Side-chain changes in a minibinder against Protein DOWNSTREAM OF FLC

Target, from Arabidopsis thaliana Protein DOWNSTREAM OF FLC: VGTPFHIEGSVYCDTCRFGFETIATQYIRGARVRIVCKDRVTLKSELVGVAVTGPDGKYKVAVRGDRQDQQCLAELVHSPLSRCQEADPGRSTATVILTRSNGAASTRHYANAMGFFRDEPLRGCAALRKRYLADGDNRAI

Starting design, a 78-residue minibinder: SKGSTPKEQKKEIKKEAKKWLDALEKAKSKKEMVKALEEFEKTIDKLYDEFKKSGVTVYLGELKDMKEDVKIFKNNIQ

Co-folded model of the target and the binder:
Amino acid sequence: VGTPFHIEGSVYCDTCRFGFETIATQYIRGARVRIVCKDRVTLKSELVGVAVTGPDGKYKVAVRGDRQDQQCLAELVHSPLSRCQEADPGRSTATVILTRSNGAASTRHYANAMGFFRDEPLRGCAALRKRYLADGDNRAI
Amino acid sequence: SKGSTPKEQKKEIKKEAKKWLDALEKAKSKKEMVKALEEFEKTIDKLYDEFKKSGVTVYLGELKDMKEDVKIFKNNIQ
């Protein structure tokens, strides 16, 4: 039994429904996340951690055991923001690698940010669309 | 503008929102974006008072919603 892994990540509300973070993103306090590891041979899933995001939308969870033979994911469970509870399928899980087999010095691991969609975009989002999408967007109409 | 009918009020809201979106798109810094958002808040307050005084109140709720969206936007940028 070794020192636990510390997984850190964040949960946001995609206030513009763009599928990624922007300057208009709202980070979600009180969102629930779980860490699930799946055995590569038996395909059994094990819940190995749970977390709730703090005031800045970040979570930290400790997971014991080297899991070299498992595939582990952070997964969205719940958003307390009533207008922002639809998980973005492209951002609803994040891979975490929980092994020391390569001699890594750090037990701290950062998971990709995960997001829920706001039910309707904020009215200013049309202006942001040009900044984030328009330079490479040559769509007719 | 009269501003005494619902159609006239909707047209005024659309006009001011377009001016605001244009200003927000042209902003080159966070400071300029915040200034555009603050100017729009003042415009929303002005329209709210005008529509309330006119007695045609169908868009007062929409103006409140717009102000809340602007407030959220501003808070996230700052």
């Amino acid at each position: 039994v070794g020192t636990p892994f510390h997984i850190e990540g964040s949960v946001y509300c995609d206030t513009c429904r763009f599928g990624f973070e922007t300057i208009a993103t709202q980070y979600i306090r009180g969102a629930r996340v779980r860490i699930v590891c799946k055995d590569r041979v038996t395909l059994k899933s094990e819940l190995v951690g749970v977390a709730v995001t703090g005031p800045d939308g970040k979570y930290k969870v400790a997971v014991r055991g080297d899991r070299q033979d498992q595939q582990c994911l952070a997964e969205l469970v719940h958003s307390p923001l009533s207008r922002c509870q639809e998980a973005d399928p492209g951002r609803s899980t994040a891979t975490v690698i929980l092994t020391r087999s390569n001699g890594a010095a750090s037990t701290r691991h950062y998971a990709n940010a995960m997001g829920f969609f706001r039910d309707e975009p904020l009215r200013g989002c049309a202006a942001l669309r040009k900044r984030y999408l328009a330079d490479g967007d040559n769509r007719a109409i | 503008s009269k501003g005494s009918t619902p159609k006239e009020q909707k047209k005024e809201i659309k006009k001011e929102a377009k001016k605001w979106l244009d200003a927000l798109e042209k902003a080159k810094s966070k400071k300029e974006m915040v200034k555009a958002l603050e100017e729009f808040e003042k415009t929303i307050d002005k329209l709210y008072d005008e529509f309330k005084k006119s007695g045609v109140t169908v868009y007062l709720g929409e103006l409140k919603d717009m102000k809340e969206d602007v407030k959220i936007f501003k808070n996230n940028i700052q």

The site on the target combined a helical stretch (R123 through L128, K130 and R131) with loop residues T15, I23 through Q26, R118, L122 and I141. All structures and effects on binding described here were computed, and none was tested experimentally. Each variant was compared with the reference, meaning the best design so far. The first reference was the starting design, which the model could not place reliably on the target.

(1) From what the model said, I to L at position 72, in binder helix 3, probably diminished binding, though the call was uncertain. Leucine has the size of isoleucine but branches farther from the backbone. Neither design had a dependable placement, so contacts could not explain the result. The change was dropped.

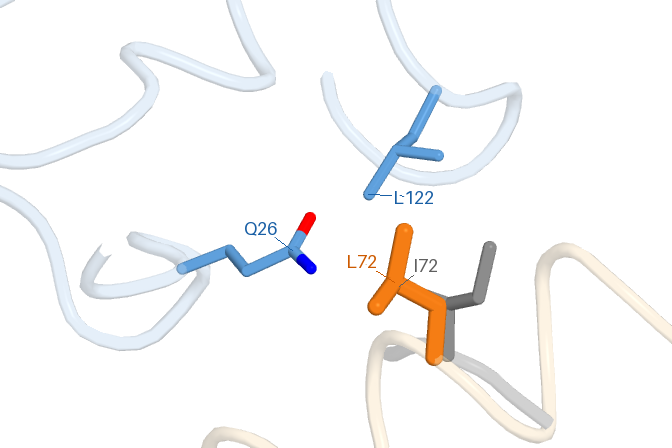
I to L at binder position 72, with the old side chain gray, the new one orange, and target Q26 and L122 blue. Here and below, any dashes link polar atoms that lie close in one sampled model; a bond that most other predictions lack is treated as absent in the text.

(2) I to M at position 72 was evaluated for its effect on binding, and the prediction was unfavorable. The longer, more flexible methionine also left the complex unresolved, with no contacts to interpret. The starting design remained the reference.

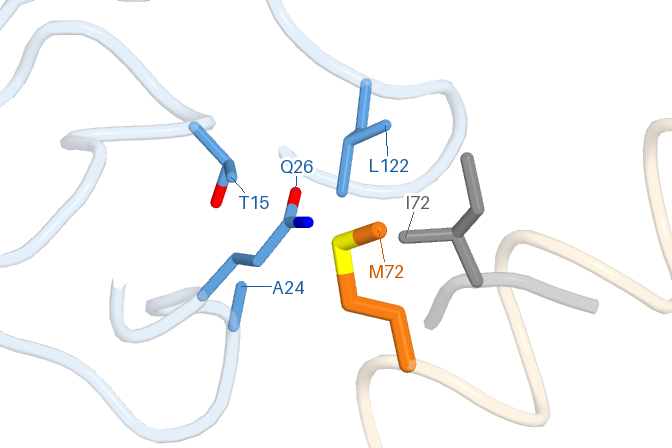
I to M at binder position 72, with target T15, A24, Q26 and L122.

(3) The thing to know about A to E at position 17, in helix 1, is that it greatly strengthened the predicted interaction. The binder now took a well-defined position, with E17 just grazing target R123. A negative charge near that arginine may have helped orient the binder, although so light a contact hardly explained the size of the gain. This variant became the reference.

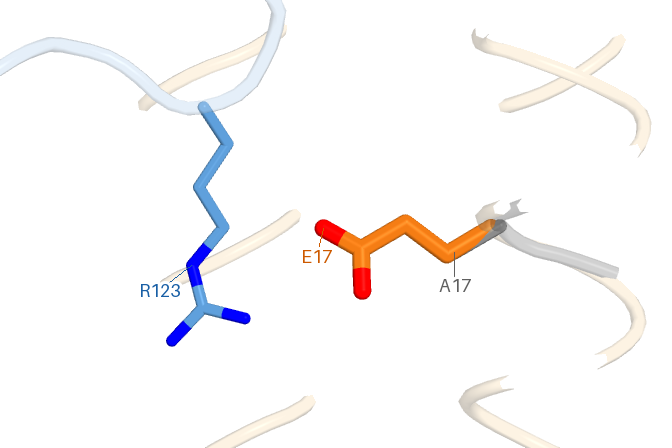
A to E at binder position 17, with target R123.

(4) Introduced into the reference, E to W at position 62, in helix 3, produced essentially no net change in predicted binding. E62 had formed a salt bridge with target R123, which tryptophan only brushed. Binder D69 gained a salt bridge to that arginine, perhaps compensating, while binder I77 lost its packing against target I23. The change was not kept.

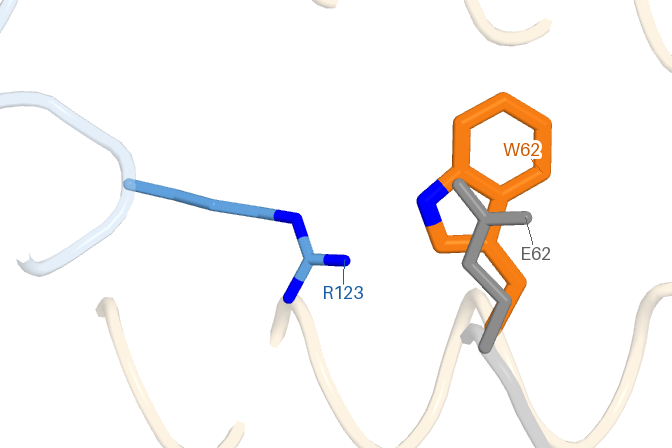
E to W at binder position 62, with target R123.

(5) According to the model, I to G at position 72 likely diminished binding. Isoleucine had rested against target L122, whereas glycine made no lasting contact. Losing that hydrophobic packing was a plausible cause, and glycine also tends to destabilize helices. The reference stood.

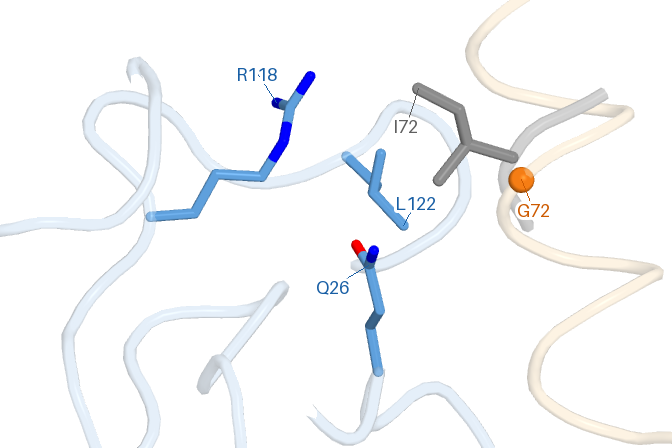
I to G at binder position 72, with target Q26, R118 and L122.

(6) E to Y at position 25, in helix 1, was evaluated, and the computed effect on binding was unfavorable. Glutamate had packed against target A127 and K130, with a salt bridge to K130 and a backbone hydrogen bond to R131. Tyrosine kept that hydrogen bond, added one to target R139 and lay against K130, R131 and R139. Elsewhere, binder K30 gained packing with target I141 and binder D69 a salt bridge with target R123, while binder I77 left target I23. The new contacts apparently did not repay the lost charge pair and packing, and E25 stayed.

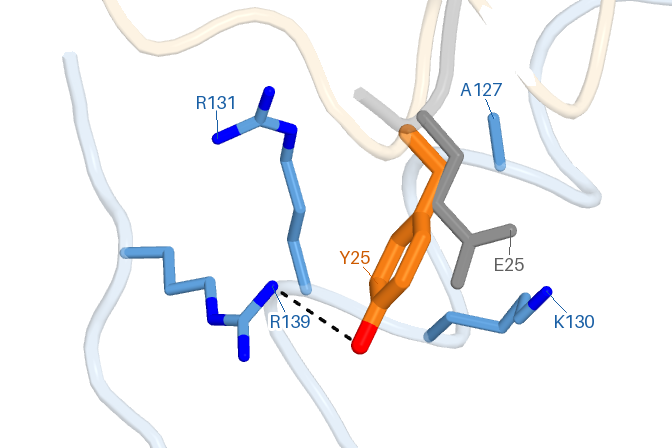
E to Y at binder position 25, with target A127, K130, R131 and R139.

(7) The main point about E to F at position 62 is that it weakened the modeled interaction. Phenylalanine replaced the salt bridge to target R123 with packing. Binder E25 lost its backbone hydrogen bond to target R131, and binder I77 lost contact with target I23. Unlike the tryptophan variant, this one gained no substitute salt bridge from binder D69, which may explain why it fared worse. It was set aside.

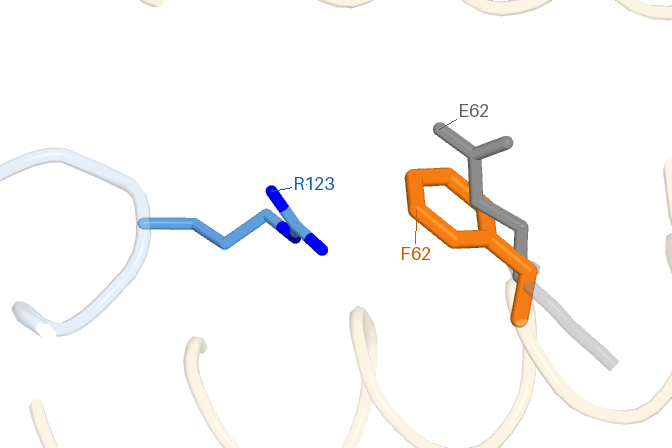
E to F at binder position 62, with target R123.

(8) Placed in the reference, N to D at position 76, in helix 3, produced a large loss in predicted binding. Asparagine had hydrogen-bonded to the backbone of target A24 and nestled against A24, T25 and Q26. With aspartate, the binder had no reliable placement. Aspartate has a similar shape but is charged and lacks the amide's hydrogen-bond donor, suggesting that this loop preferred a neutral donor. N76 was retained.

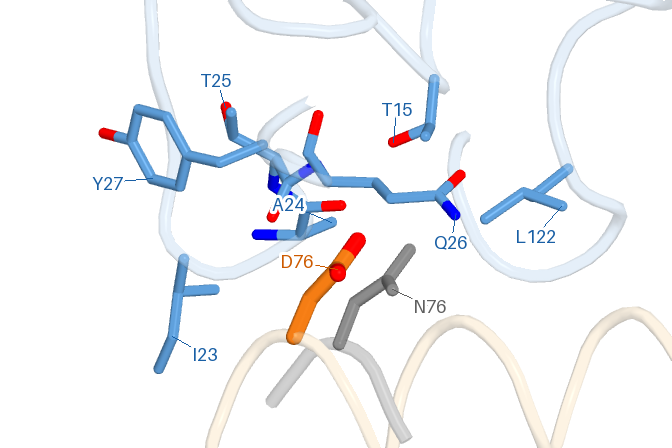
N to D at binder position 76, with target T15, I23 through Y27, and L122.

(9) From what the model said, M to E at position 66, in helix 3, likely had little effect on binding. Both side chains lay against target R123. Binder E62 lost its salt bridge to that arginine, while binder D69 traded packing against it for a salt bridge. The added charge seemed only to reshuffle the arginine's partners, and the reference was unchanged.

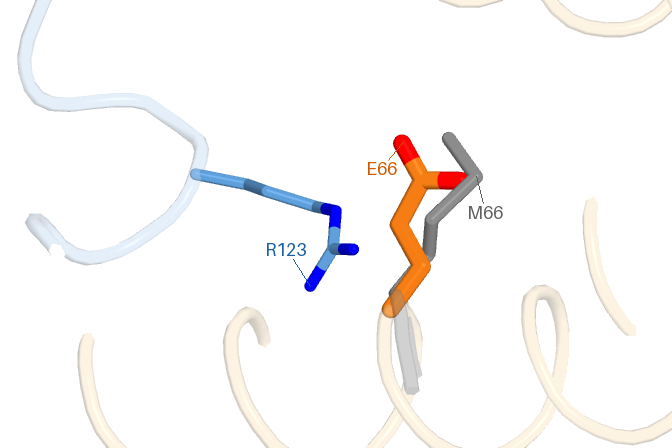
M to E at binder position 66, with target R123.

(10) E to I at position 17 and W to F at position 20 were evaluated together, and the prediction for binding was strongly unfavorable. In helix 1 of the reference, E17 had lightly touched target R123, and W20 had covered target R123 and G124. The variant could not be positioned with confidence. The lost charge, the smaller ring or both could have been responsible, and neither change was kept.

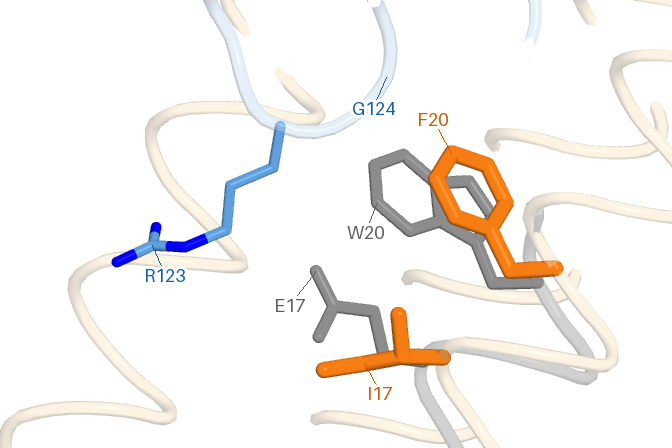
E to I at binder position 17 and W to F at position 20, with target R123 and G124.

(11) The thing to know about M to W at position 66 combined with I to Y at position 77 is that the pair greatly weakened the predicted interaction. These helix 3 residues had packed against target R123 and I23, respectively. With two bulky aromatic rings in their place, no trustworthy complex emerged. Crowding was a possible cause, but neither change could be blamed individually. Both were discarded.

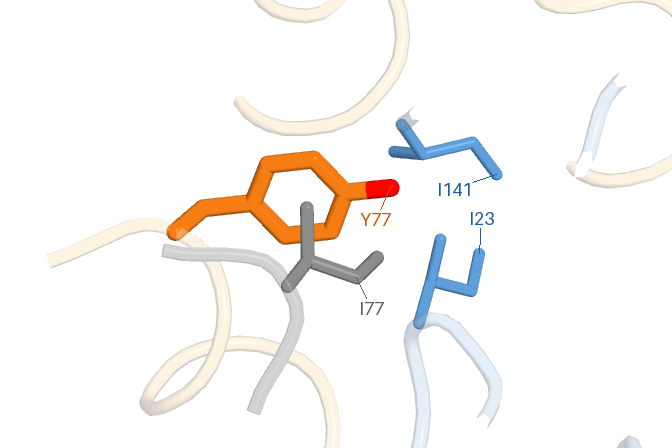
I to Y at binder position 77, with target I23 and I141 and the old binder laid onto the new pose.

(12) Introduced into the reference, I to L at position 72 produced a gain in predicted binding. Leucine packed against target L122 as isoleucine had, so the contacts alone did not explain the gain. The same change had looked probably harmful in the starting design; leucine's shape may have paid off only once the binder, now carrying E17, had settled on the site. This variant became the reference.

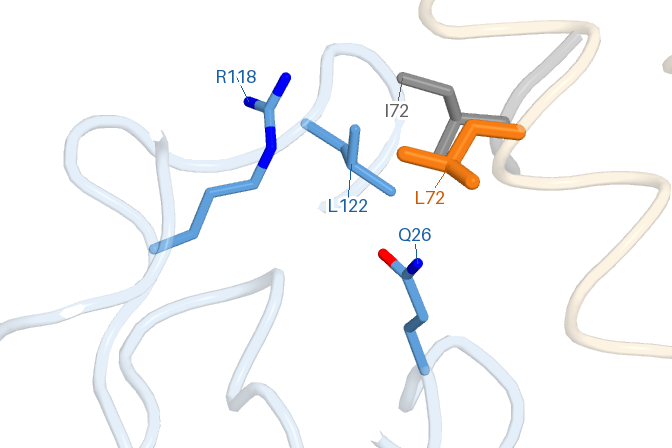
I to L at binder position 72, with target Q26, R118 and L122.

(13) By the model's account, K to R at position 30 together with A to V at position 36, both in helix 2, likely enhanced binding. K30 had leaned on target I141, whereas R30 only skimmed target I23 and I141. Position 36 had no steady target contact before or after. Binder L21 shifted from target G124 to A126, binder F73 gained packing with target C125, and binder D69 lost a salt bridge to target R118. This suggested a small reseating of the binder, for which neither change could take sole credit. Both entered the reference.

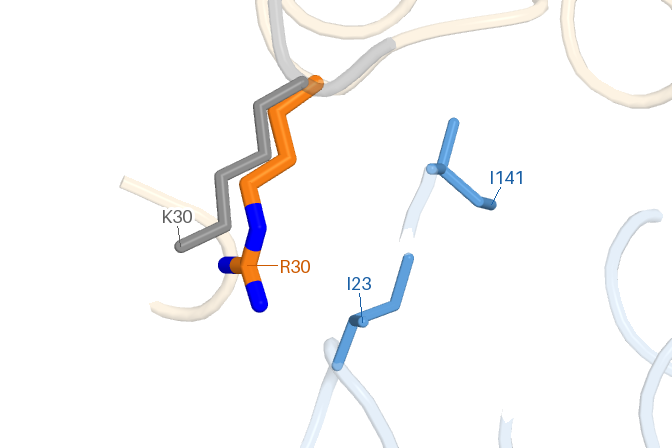
K to R at binder position 30, with target I23 and I141.

(14) D to Y at position 69, in helix 3, was evaluated, and the predicted effect on binding was strongly unfavorable. Aspartate had fitted against target L122 and R123 and hydrogen-bonded to the backbone of R123. With tyrosine, the model found no convincing arrangement, perhaps because the large ring could neither fit there nor reproduce that bond. D69 stayed.

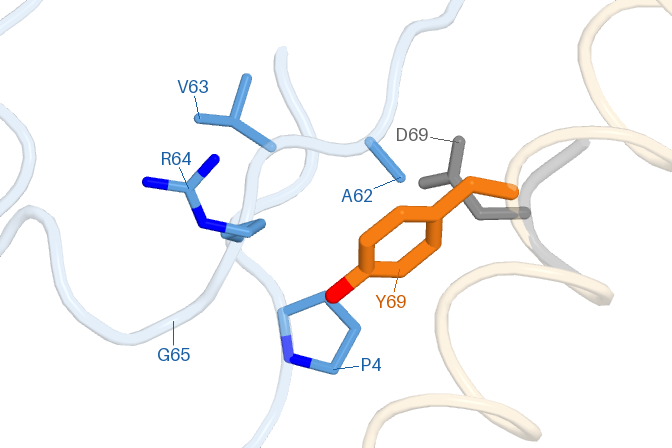
D to Y at binder position 69, with target P4 and A62 through G65 and the old binder laid onto the new pose.

The best design overall was variant 13, carrying E17, R30, V36 and L72. It had a confidently modeled interface and was predicted to bind far better than the start.

Final design: SKGSTPKEQKKEIKKEEKKWLDALEKAKSRKEMVKVLEEFEKTIDKLYDEFKKSGVTVYLGELKDMKEDVKLFKNNIQ

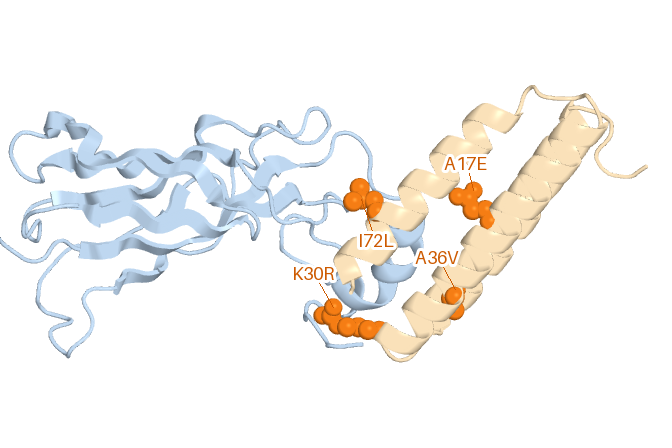
The final complex, with the target pale blue, the binder pale orange and side chains that differ from the start as orange spheres.

The predictions favored a binder that surrounded target R123 with acidic and packing side chains. In the final model, binder E17 formed a salt bridge with it, D69 bonded to its backbone, and W20 and M66 lay against it, though position 66 also tolerated glutamate. They also favored a neutral amide at binder position 76, facing the backbone of target A24, and glutamate over tyrosine at position 25, beside target A127.

Hydrophobic side chains carried the rest of the modeled interface. Binder L72 met target L122, binder L21 and L24 lined the target helix, binder F73 spanned that helix and the neighboring loops, and binder M33 and I77 covered target I23. The predictions argued against aspartate at binder position 76, tyrosine at 69, glycine at 72 and phenylalanine at 62, and against pairing I17 with F20 or W66 with Y77.